# Mutants of a nanobody designed against a Weissella phage tail assembly chaperone

Target, a phage tail assembly chaperone from Weissella: MNIKVEQLAKKPFEVKGSVKNLKKTYIFQKEMAQMETLTEDNQGIEVFDAMADMIEKLIDYIDTMLHLTDKQREALEDLEQQEVINIAQYIAMKIMGMDDADIKKALSGEEESDEGLVTPEAE

Starting nanobody, numbered sequentially rather than by an antibody scheme: QVQLQESGGGLVQAGGSLRLSCAASGSILSAFFITWYRQAPGKQREWVATMPPAGGTDYASSVEGRFTLSRDNAKNTVYLQMNSLKPEDTAVYYCNLKFLFTSYWGQGTQVTVSS

The predicted pose of the binder on its target:
């Protein structure tokens, strides 16, 4: 399958929908769930350690799945945390068999609120 | 955006059965972890069952052998079959869909088991 990550390359990354890549994606999801539990149950310095480990695991997952060059990994590390999270989720959802339309719907976050999320402006 | 709606709750006598449904907007069930929770009045929320995307459902020991998770991908709906119900199963039941940092909750459906 082709995974487009414009922040890292102009051309799509070719990633196999193999059992090996599916297993890596399940393990990644498990690791993120474990990190979420740690941040909810702990206070102080342990939360910072868990947050730093979470960021490292996000970057490692993307690097492993896309087979990044050192230059591409550096570019990934310069992105904002939310961008890195979005890239990781997109890769994982593609591996799990979702198409781009379903992923866009799943990630869009439409809410019933007055914060303007219902009618976004173009800027 | 994904919306979840639970249904199928109600009043049933001990030993009876109910089938809960959780309908999702959008074709997303194949990728998400599906979890049911329940909460009785004055108690903490309790995990009931989880179905990973690949299948292979895990159950809490309190419900194993009595409750069965299933899904219908064509209807984008998850089912919780509850058999041999006990008064201690009385609770509001919540459906949850989760994938990494994305999570959706329904509003819950009341299950009441009379003795």
């Amino acid at each position: 399958m082709n995974i487009k990550v414009e922040q890292l390359a102009k051309k799509p990354f070719e990633v196999k929908g193999s059992v090996k890549n599916l297993k890596k994606t399940y393990i990644f999801q498990k690791e993120m769930a474990q990190m979420e539990t740690l941040t909810e149950d702990n206070q102080g310095i342990e939360v910072f350690d868990a947050m730093a480990d979470m960021i490292e695991k996000l970057i490692d997952y993307i690097d492993t799945m896309l087979h990044l060059t050192d230059k591409q990994r550096e570019a990934l590390e310069d992105l904002e945390q939310q961008e890195v999270i979005n890239i990781a989720q997109y890769i994982a959802m593609k591996i799990m068999g979702m198409d781009d339309a379903d992923i866009k719907k799943a990630l869009s976050g439409e809410e019933e609120s007055d914060e303007g999320l219902v009618t976004p402006e173009a800027e | 955006q994904v919306q979840l709606q639970e249904s199928g709750g109600g009043l049933v006598q001990a030993g009876g059965s109910l089938r809960l449904s959780c309908a999702a907007s959008g074709s997303i069930l194949s990728a998400f972890f599906i979890t049911w929770y329940r909460q009785a009045p004055g108690k903490q929320r309790e995990w009931v069952a989880t179905m990973p995307p690949a299948g292979g459902t895990d159950y809490a020991s309190s419900v194993e052998g009595r409750f069965t998770l299933s899904r219908d991908n064509a209807k984008n709906t998850v089912y919780l079959q509850m058999n041999s119900l006990k008064p201690e199963d009385t609770a509001v039941y919540y459906c949850n869909l989760k994938f990494l940092f994305t999570s959706y909750w329904g509003q819950g459906t009341q299950v009441t088991v009379s003795s």

All structures and binding changes described here are computed predictions, not laboratory measurements.

## Lys33, Tyr99, Gln101 and Ile104

The binder receives lysine in place of Phe33, tyrosine in place of Phe99, glutamine in place of Phe101 and isoleucine in place of Tyr104. In the starting design, the initial baseline, Phe33 (CDR1) grazes target Gln29. In CDR3, Phe99 lies against target Gln29, Ala92, Met93 and Met96, Phe101 contacts target Met32, Met54, Leu58, Ile85 and Gln89, and Tyr104 hydrogen-bonds to the backbone of target Ala106.

Once these mutations are made, binding is expected to decrease. No reliable pose emerges. Polar groups may suit the largely nonpolar site poorly, but no single mutation can be blamed.

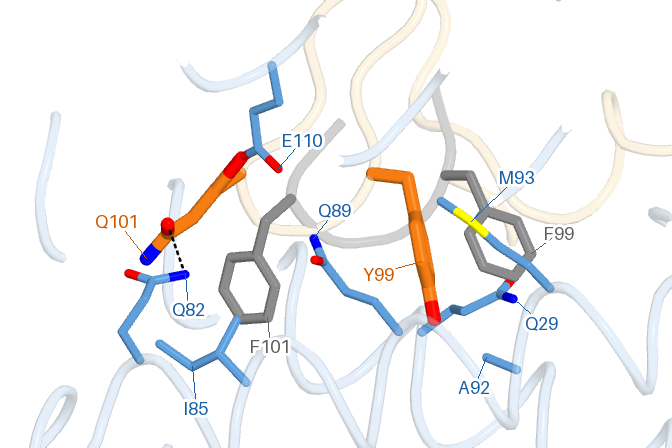
Tyrosine in place of Phe99 and glutamine in place of Phe101 (old side chains gray, new orange), with target Gln29, Ile85, Gln89 and Met93 (blue). In every panel, a dashed line is a polar contact in that particular model; some don't hold up in repeat predictions, and the text doesn't count them.

## Gly54, Arg56, Glu99 and Leu101

This mutant has glycine in place of Ala54, arginine in place of Gly56, glutamate in place of Phe99 and leucine in place of Phe101. In CDR2, Ala54 touches target Tyr26 and Gly56 has no lasting contact; both phenylalanines rest on target helices.

With these in place, predicted binding is weaker than the baseline's, and the binder's position is uncertain. Burying glutamate among methionines is one plausible cost.

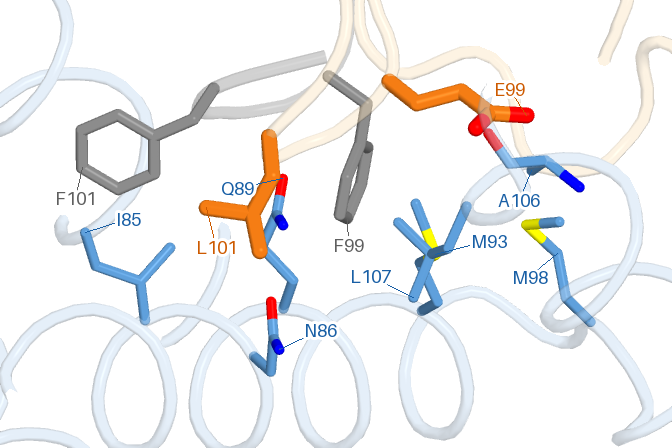
Leucine in place of Phe101 and glutamate in place of Phe99, overlaid on the earlier pose, with target Ile85, Gln89 and Met93.

## Leu31

CDR1 takes leucine in place of Ala31, which sits against target Met98.

The prediction flags a possible affinity loss. The complex is not confidently modeled; there may be too little room for leucine.

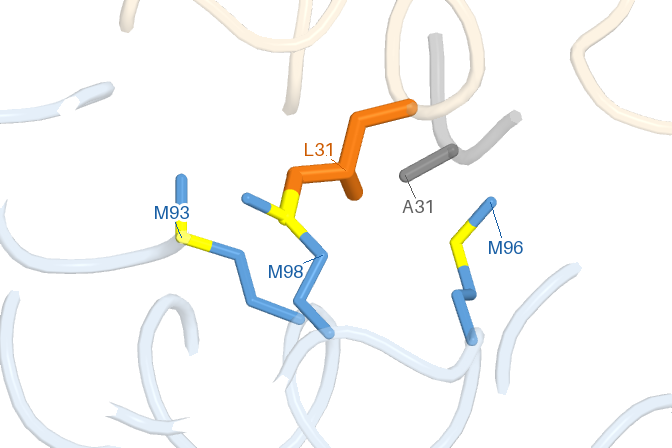
Leucine in place of Ala31, with target Met93, Met96 and Met98.

## Gly27, Phe28, Leu32 and Asn101

The binder carries glycine in place of Ser27, phenylalanine in place of Ile28, leucine in place of Phe32 and asparagine in place of Phe101. Ser27 only brushes target Asp102, Ile28 target Met98, and Phe32 target Met93, Met98 and Ala106, whereas Phe101 is extensively packed.

When this mutant is modeled, the complex is destabilized, with no dependable pose. Losing the Phe101 ring is a likely contributor, though it is not isolated.

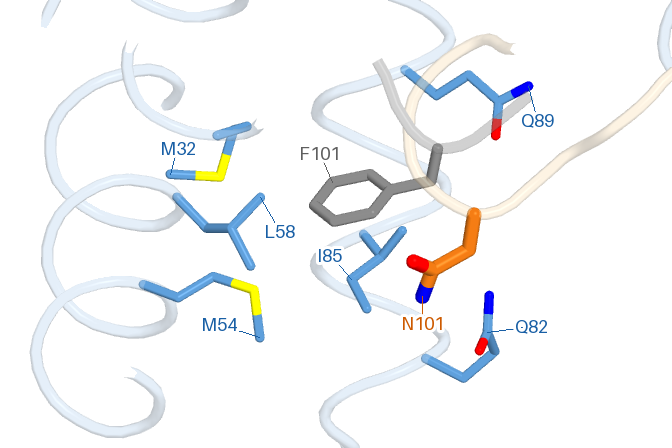
Asparagine in place of Phe101, with target Met32, Met54, Leu58 and Ile85.

## Tyr99

Tyrosine in place of Phe99 adds a hydroxyl to the binder ring that meets target Gln29, Ala92, Met93 and Met96.

Versus the baseline, the mutant is predicted to bind worse and cannot be placed reliably. The site probably lacks either room or a hydrogen-bond partner for the hydroxyl.

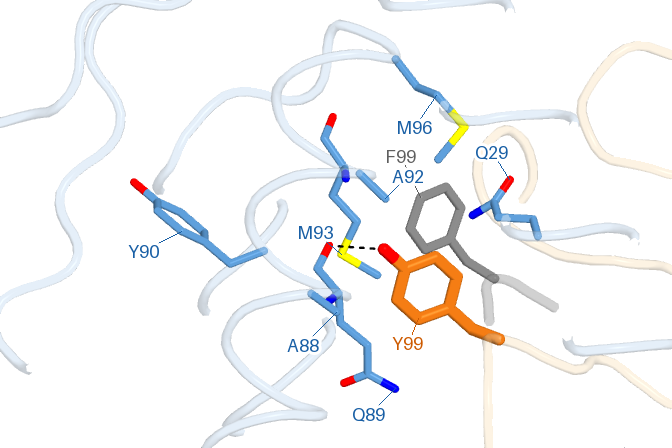
Tyrosine in place of Phe99, with target Gln29, Ala92, Met93 and Met96.

## Val28 and Tyr100

Valine in place of Ile28 accompanies tyrosine in place of Leu100. Binder Ile28 grazes target Met98, while Leu100, in CDR3, contacts target Phe28, Gln29, Met32 and Gln89.

Computed affinity decreases relative to the baseline, and the pose is unresolved. Tyrosine may be too bulky or polar for the space leucine fills.

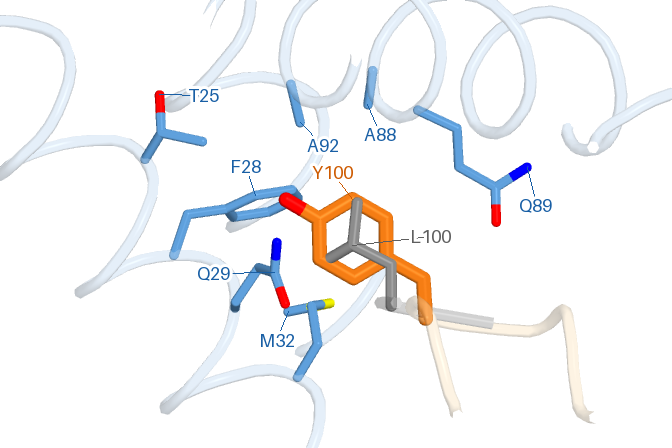
Tyrosine in place of Leu100, with target Phe28, Gln29, Met32 and Gln89.

## Ala53

CDR2 takes alanine in place of Pro53, whose ring rests on target Tyr26 and Met96.

Once this mutation is made, binding is expected to stay level with the baseline. Alanine only skims both residues, suggesting that this packing contributes little. Proline is retained.

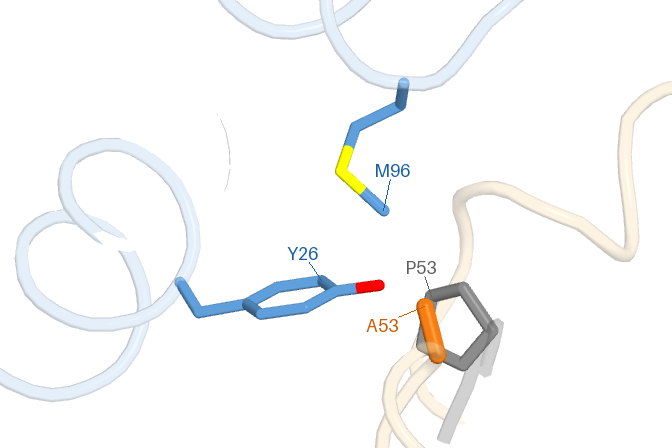
Alanine in place of Pro53, with target Tyr26 and Met96.

## Ile99 and Leu101

Isoleucine in place of Phe99 and leucine in place of Phe101 remove both CDR3 rings from the target's methionine-rich helices.

With the pair in place, predicted binding is weaker, and no trustworthy pose results. Hydrophobicity alone appears insufficient; size or shape probably matters at one or both positions.

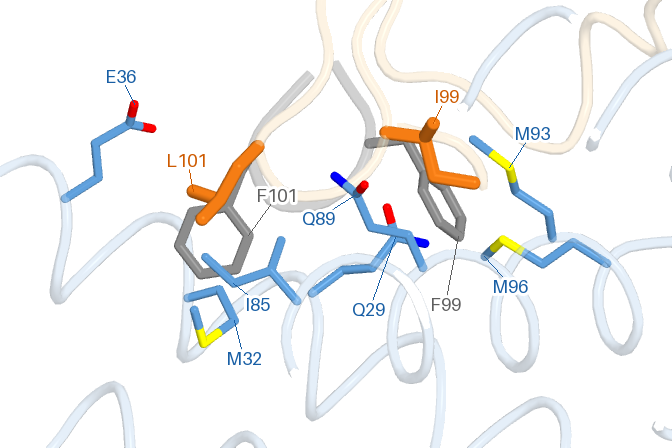
Leucine in place of Phe101 and isoleucine in place of Phe99, with target Met32, Ile85, Met93 and Met96.

## Ile33 and Tyr100

The binder has isoleucine in place of Phe33, which brushes target Gln29, and tyrosine in place of Leu100, which lies among target Phe28, Gln29, Met32 and Gln89.

A possible affinity loss is flagged in the prediction, and the binding mode is uncertain. Both Tyr100 mutants now fare poorly, which implicates tyrosine without isolating it.

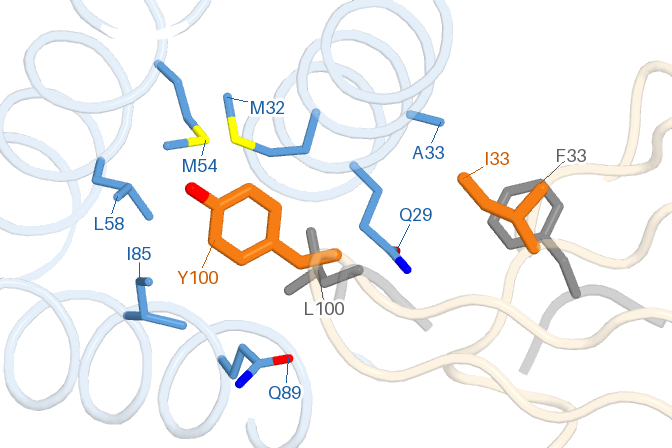
Tyrosine in place of Leu100 and isoleucine in place of Phe33, with target Gln29, Met32 and Gln89.

## Gln98 and Glu99

CDR3 receives glutamine in place of Lys98, which forms a salt bridge with target Glu36, and glutamate in place of Phe99, which adjoins target Met93 and Met96.

When the pair is modeled, the complex is destabilized and its geometry unclear. A charge in the nonpolar site is a likely cause, although the lysine's removal cannot be assessed separately.

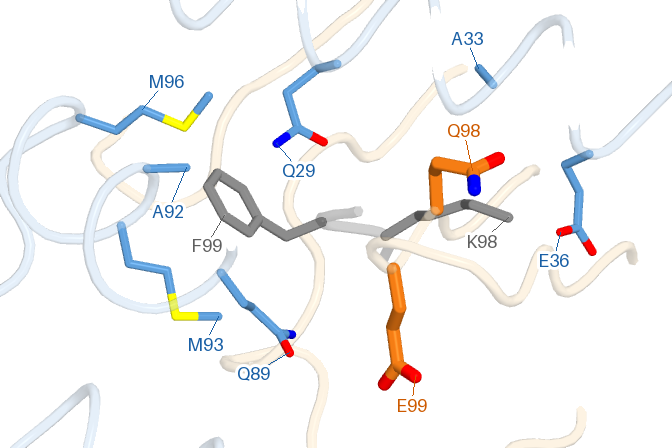
Glutamate in place of Phe99 and glutamine in place of Lys98, with target Glu36, Met93 and Met96.

## Phe30

CDR1 takes phenylalanine in place of Ser30, which has no persistent target contact.

Versus the baseline, this mutant is predicted to bind better and is carried forward. The ring covers target loop residues Gly97 and Met98. Target Asp102 also gains a backbone hydrogen bond with binder Ser27 and packing from binder Ile28. The added nonpolar surface seems to anchor CDR1.

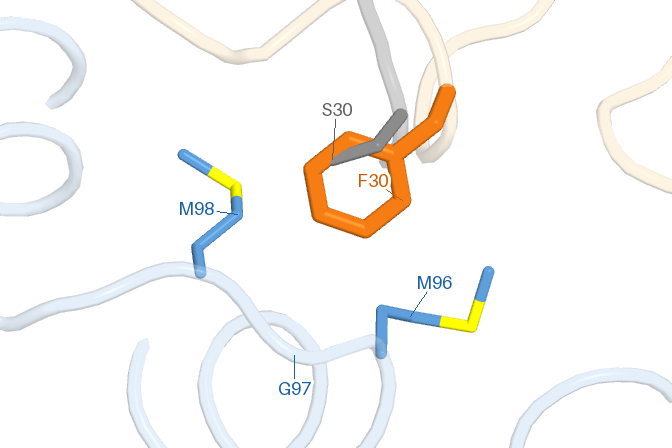
Phenylalanine in place of Ser30, with target Met96, Gly97 and Met98.

## Ile99 and Ile102

The mutations are isoleucine in place of Phe99, which contacts target Gln29, Ala92, Met93 and Met96, and isoleucine in place of Thr102, which hydrogen-bonds to target Gln89.

Computed affinity increases, making this the baseline. Ile99 still touches both methionines, Ile102 lies against target Gln89 and Leu107, and each has a backbone hydrogen bond to Gln89. Further backbone bonds join binder Gln1 to target Lys105 and binder Leu100 to target Gln29, though the bond to target Asp102 disappears. New packing by Ile102 may offset the smaller side chain at binder position 99.

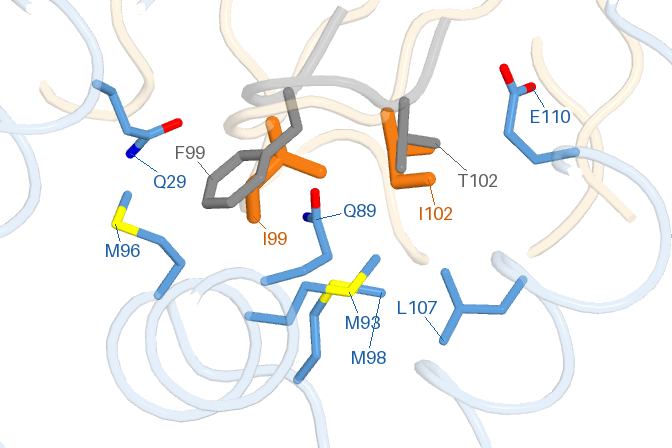
Isoleucine in place of both Phe99 and Thr102, with target Gln89, Met93, Met96 and Leu107.

## Asn30 and Ile32

CDR1 receives asparagine in place of Phe30 and isoleucine in place of Phe32. Both rings touch target Met98, and Phe30 also covers target Gly97.

Once both mutations are made, binding is expected to fall far below the baseline. The pose shifts, binder Asn30 merely grazes target Tyr26, and binder Ile32 finds no stable partner. Uncovering the target loop probably explains the loss.

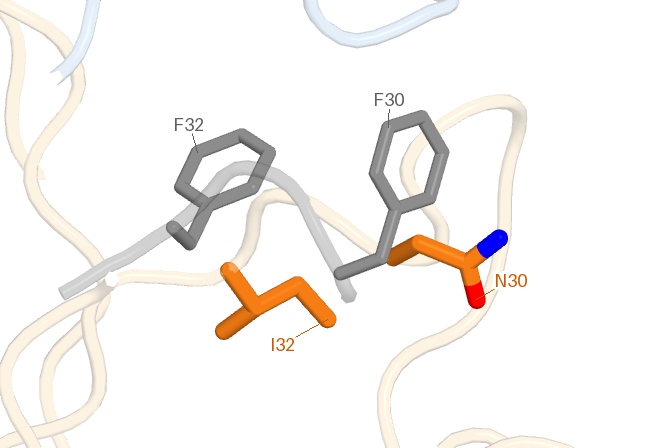
Asparagine in place of Phe30 and isoleucine in place of Phe32, with the old binder overlaid on the new pose and no target residue near enough to draw.

## Asn27, Ile33, Phe99 and Ile100

The binder carries asparagine in place of Ser27, isoleucine in place of Phe33, phenylalanine in place of Ile99 and isoleucine in place of Leu100. Ser27 currently lacks a steady contact, Phe33 touches target Tyr26 and Gln29, and Ile99 meets target Gln89, Met93 and Met96. Leu100 contacts target Phe28, Gln29, Met32, Ala88, Gln89 and Ala92.

With these in place, predicted binding is stronger, and all are kept. Asn27 makes a backbone hydrogen bond to target Asp102, Phe99 regains target Gln29 and Ala92, and binder Phe101 recovers target Met54. Ile33 and Ile100 touch less than their predecessors. Fuller aromatic packing may outweigh this, but the credit cannot be divided.

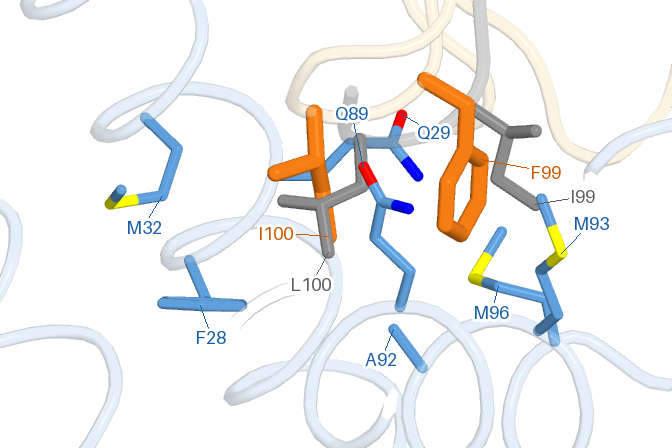
Isoleucine in place of Leu100 and phenylalanine in place of Ile99, with target Phe28, Met32, Ala92 and Met93.

## Phe26

CDR1 takes phenylalanine in place of Gly26, which lightly touches target Asp102 and Lys105.

The prediction flags a possible loss of affinity. The ring reaches target Asp102, Lys105 and Ala106, but binder Val2, Asn27 and Ile28 lose contacts with target Lys105, Asp102 and Met98, respectively. Added bulk, or the loss of glycine's flexibility, may displace these neighbors.

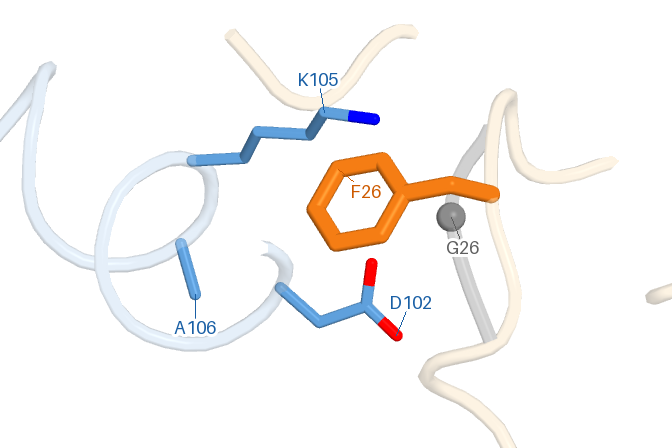
Phenylalanine in place of Gly26, with target Asp102, Lys105 and Ala106.

## Lys54

CDR2 receives lysine in place of Ala54, which rests on target Tyr26.

When this mutation is modeled, the complex is essentially unaffected. Lysine keeps the same contact, presumably leaving its charge in solvent. Alanine stays.

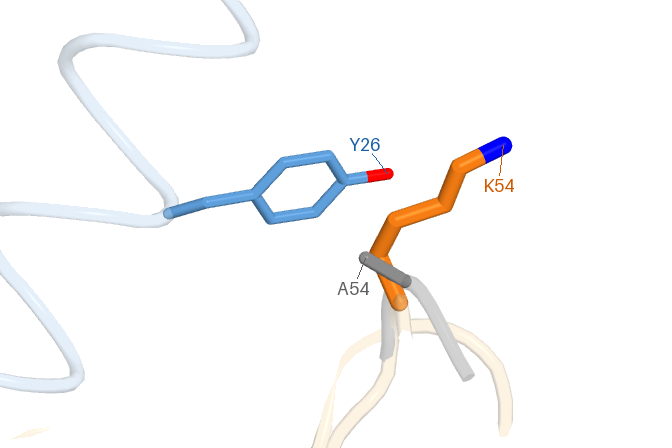
Lysine in place of Ala54, with target Tyr26.

## Asn98

CDR3 takes asparagine in place of Lys98, the salt-bridge partner of target Glu36.

Versus the baseline, the mutant is predicted to bind better and replaces it. Asn98 hydrogen-bonds to target Glu36, binder Phe101 moves its backbone hydrogen bond from target Gln89 to Glu36, and binder Ile100 gains one to Gln89 while leaving target Met32. The shorter side chain may let the loop settle into a better hydrogen-bond network.

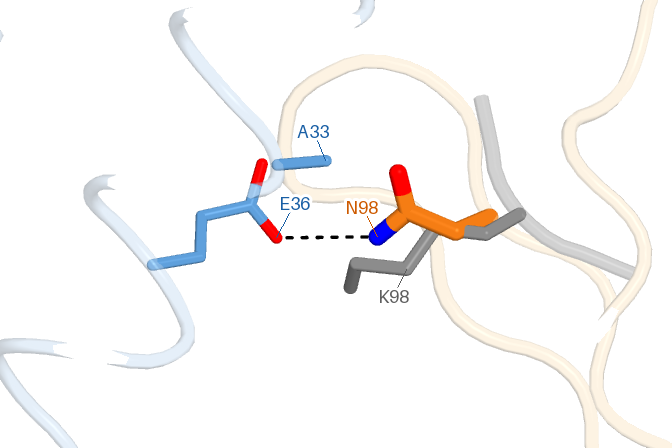
Asparagine in place of Lys98, with target Ala33 and Glu36.

## Met27

CDR1 has methionine in place of Asn27, which makes a backbone hydrogen bond to target Asp102.

Computed affinity decreases sharply relative to the baseline. Methionine holds no contact, and binder Val2, Phe30 and Ala31 release target Lys105, Gly97 and Met98, respectively. Because the lost bond involves backbone, asparagine may act by shaping the loop.

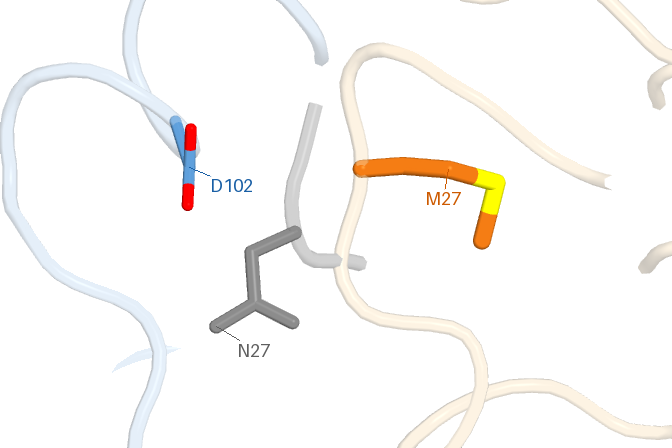
Methionine in place of Asn27, with target Asp102.

## Pro31 and Tyr102

The binder receives proline in place of Ala31 and tyrosine in place of Ile102. Ala31 touches target Met96 and Met98 and has a backbone hydrogen bond to target Gln29; Ile102 contacts target Gln89 and Glu110.

Once both are introduced, binding is expected to decrease greatly. Pro31 keeps the hydrogen bond and meets target Met93 and Met98, while Tyr102 meets target Gln89 and Leu107. The pose shifts, pulling binder Phe30 off target Gly97 and binder Phe32 off target Met98. Either mutation could be responsible.

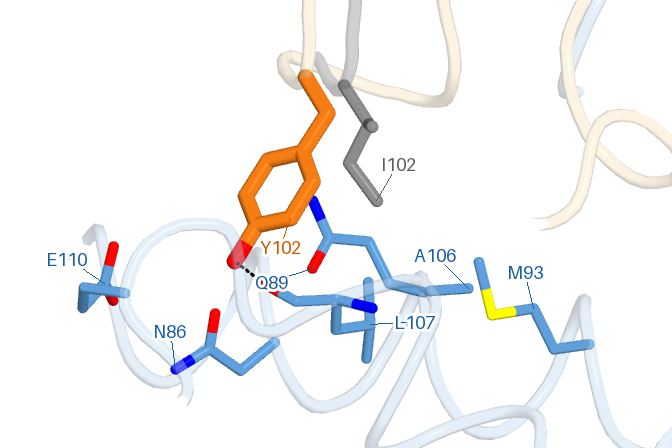
Tyrosine in place of Ile102, with target Gln89, Leu107 and Glu110.

## The resulting design

The best design is the Asn98 mutant, which also carries Asn27, Phe30, Ile33, Ile100 and Ile102. It is predicted to bind far better than the start, with a confidently modeled interface.

Final sequence: QVQLQESGGGLVQAGGSLRLSCAASGNILFAFIITWYRQAPGKQREWVATMPPAGGTDYASSVEGRFTLSRDNAKNTVYLQMNSLKPEDTAVYYCNLNFIFISYWGQGTQVTVSS

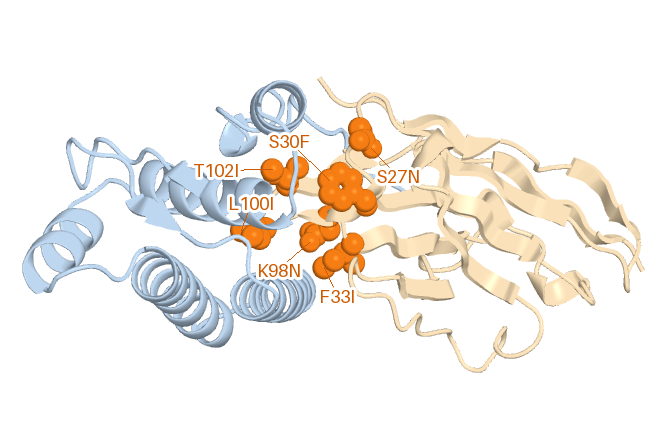
The final complex, with the target pale blue, the binder pale orange and side chains that differ from the start as orange spheres.

## What the target wants from a binder

The predictions favor a hydrophobic CDR3 against the target's methionine-rich helices: Phe99 on target Met93 and Met96, Phe101 on target Met32, Met54, Leu58 and Ile85, leucine or isoleucine at position 100, and isoleucine at 102. Isoleucine can serve at 99 alongside Ile102, whereas every mutant lacking Phe101 fares worse, though each has other mutations. At binder position 98, asparagine is preferred over lysine as the partner of target Glu36.

In CDR1, the predictions favor Phe30, probably helped by Phe32, over the target's Gly97–Met98 loop, with small residues at 26 and 31 and asparagine at 27. CDR2 positions 53 and 54 tolerate the mutations tried.

They disfavor polar or charged groups at binder positions 99 and 101, probably tyrosine at 100, and CDR1 bulk that adds contacts at the expense of its neighbors.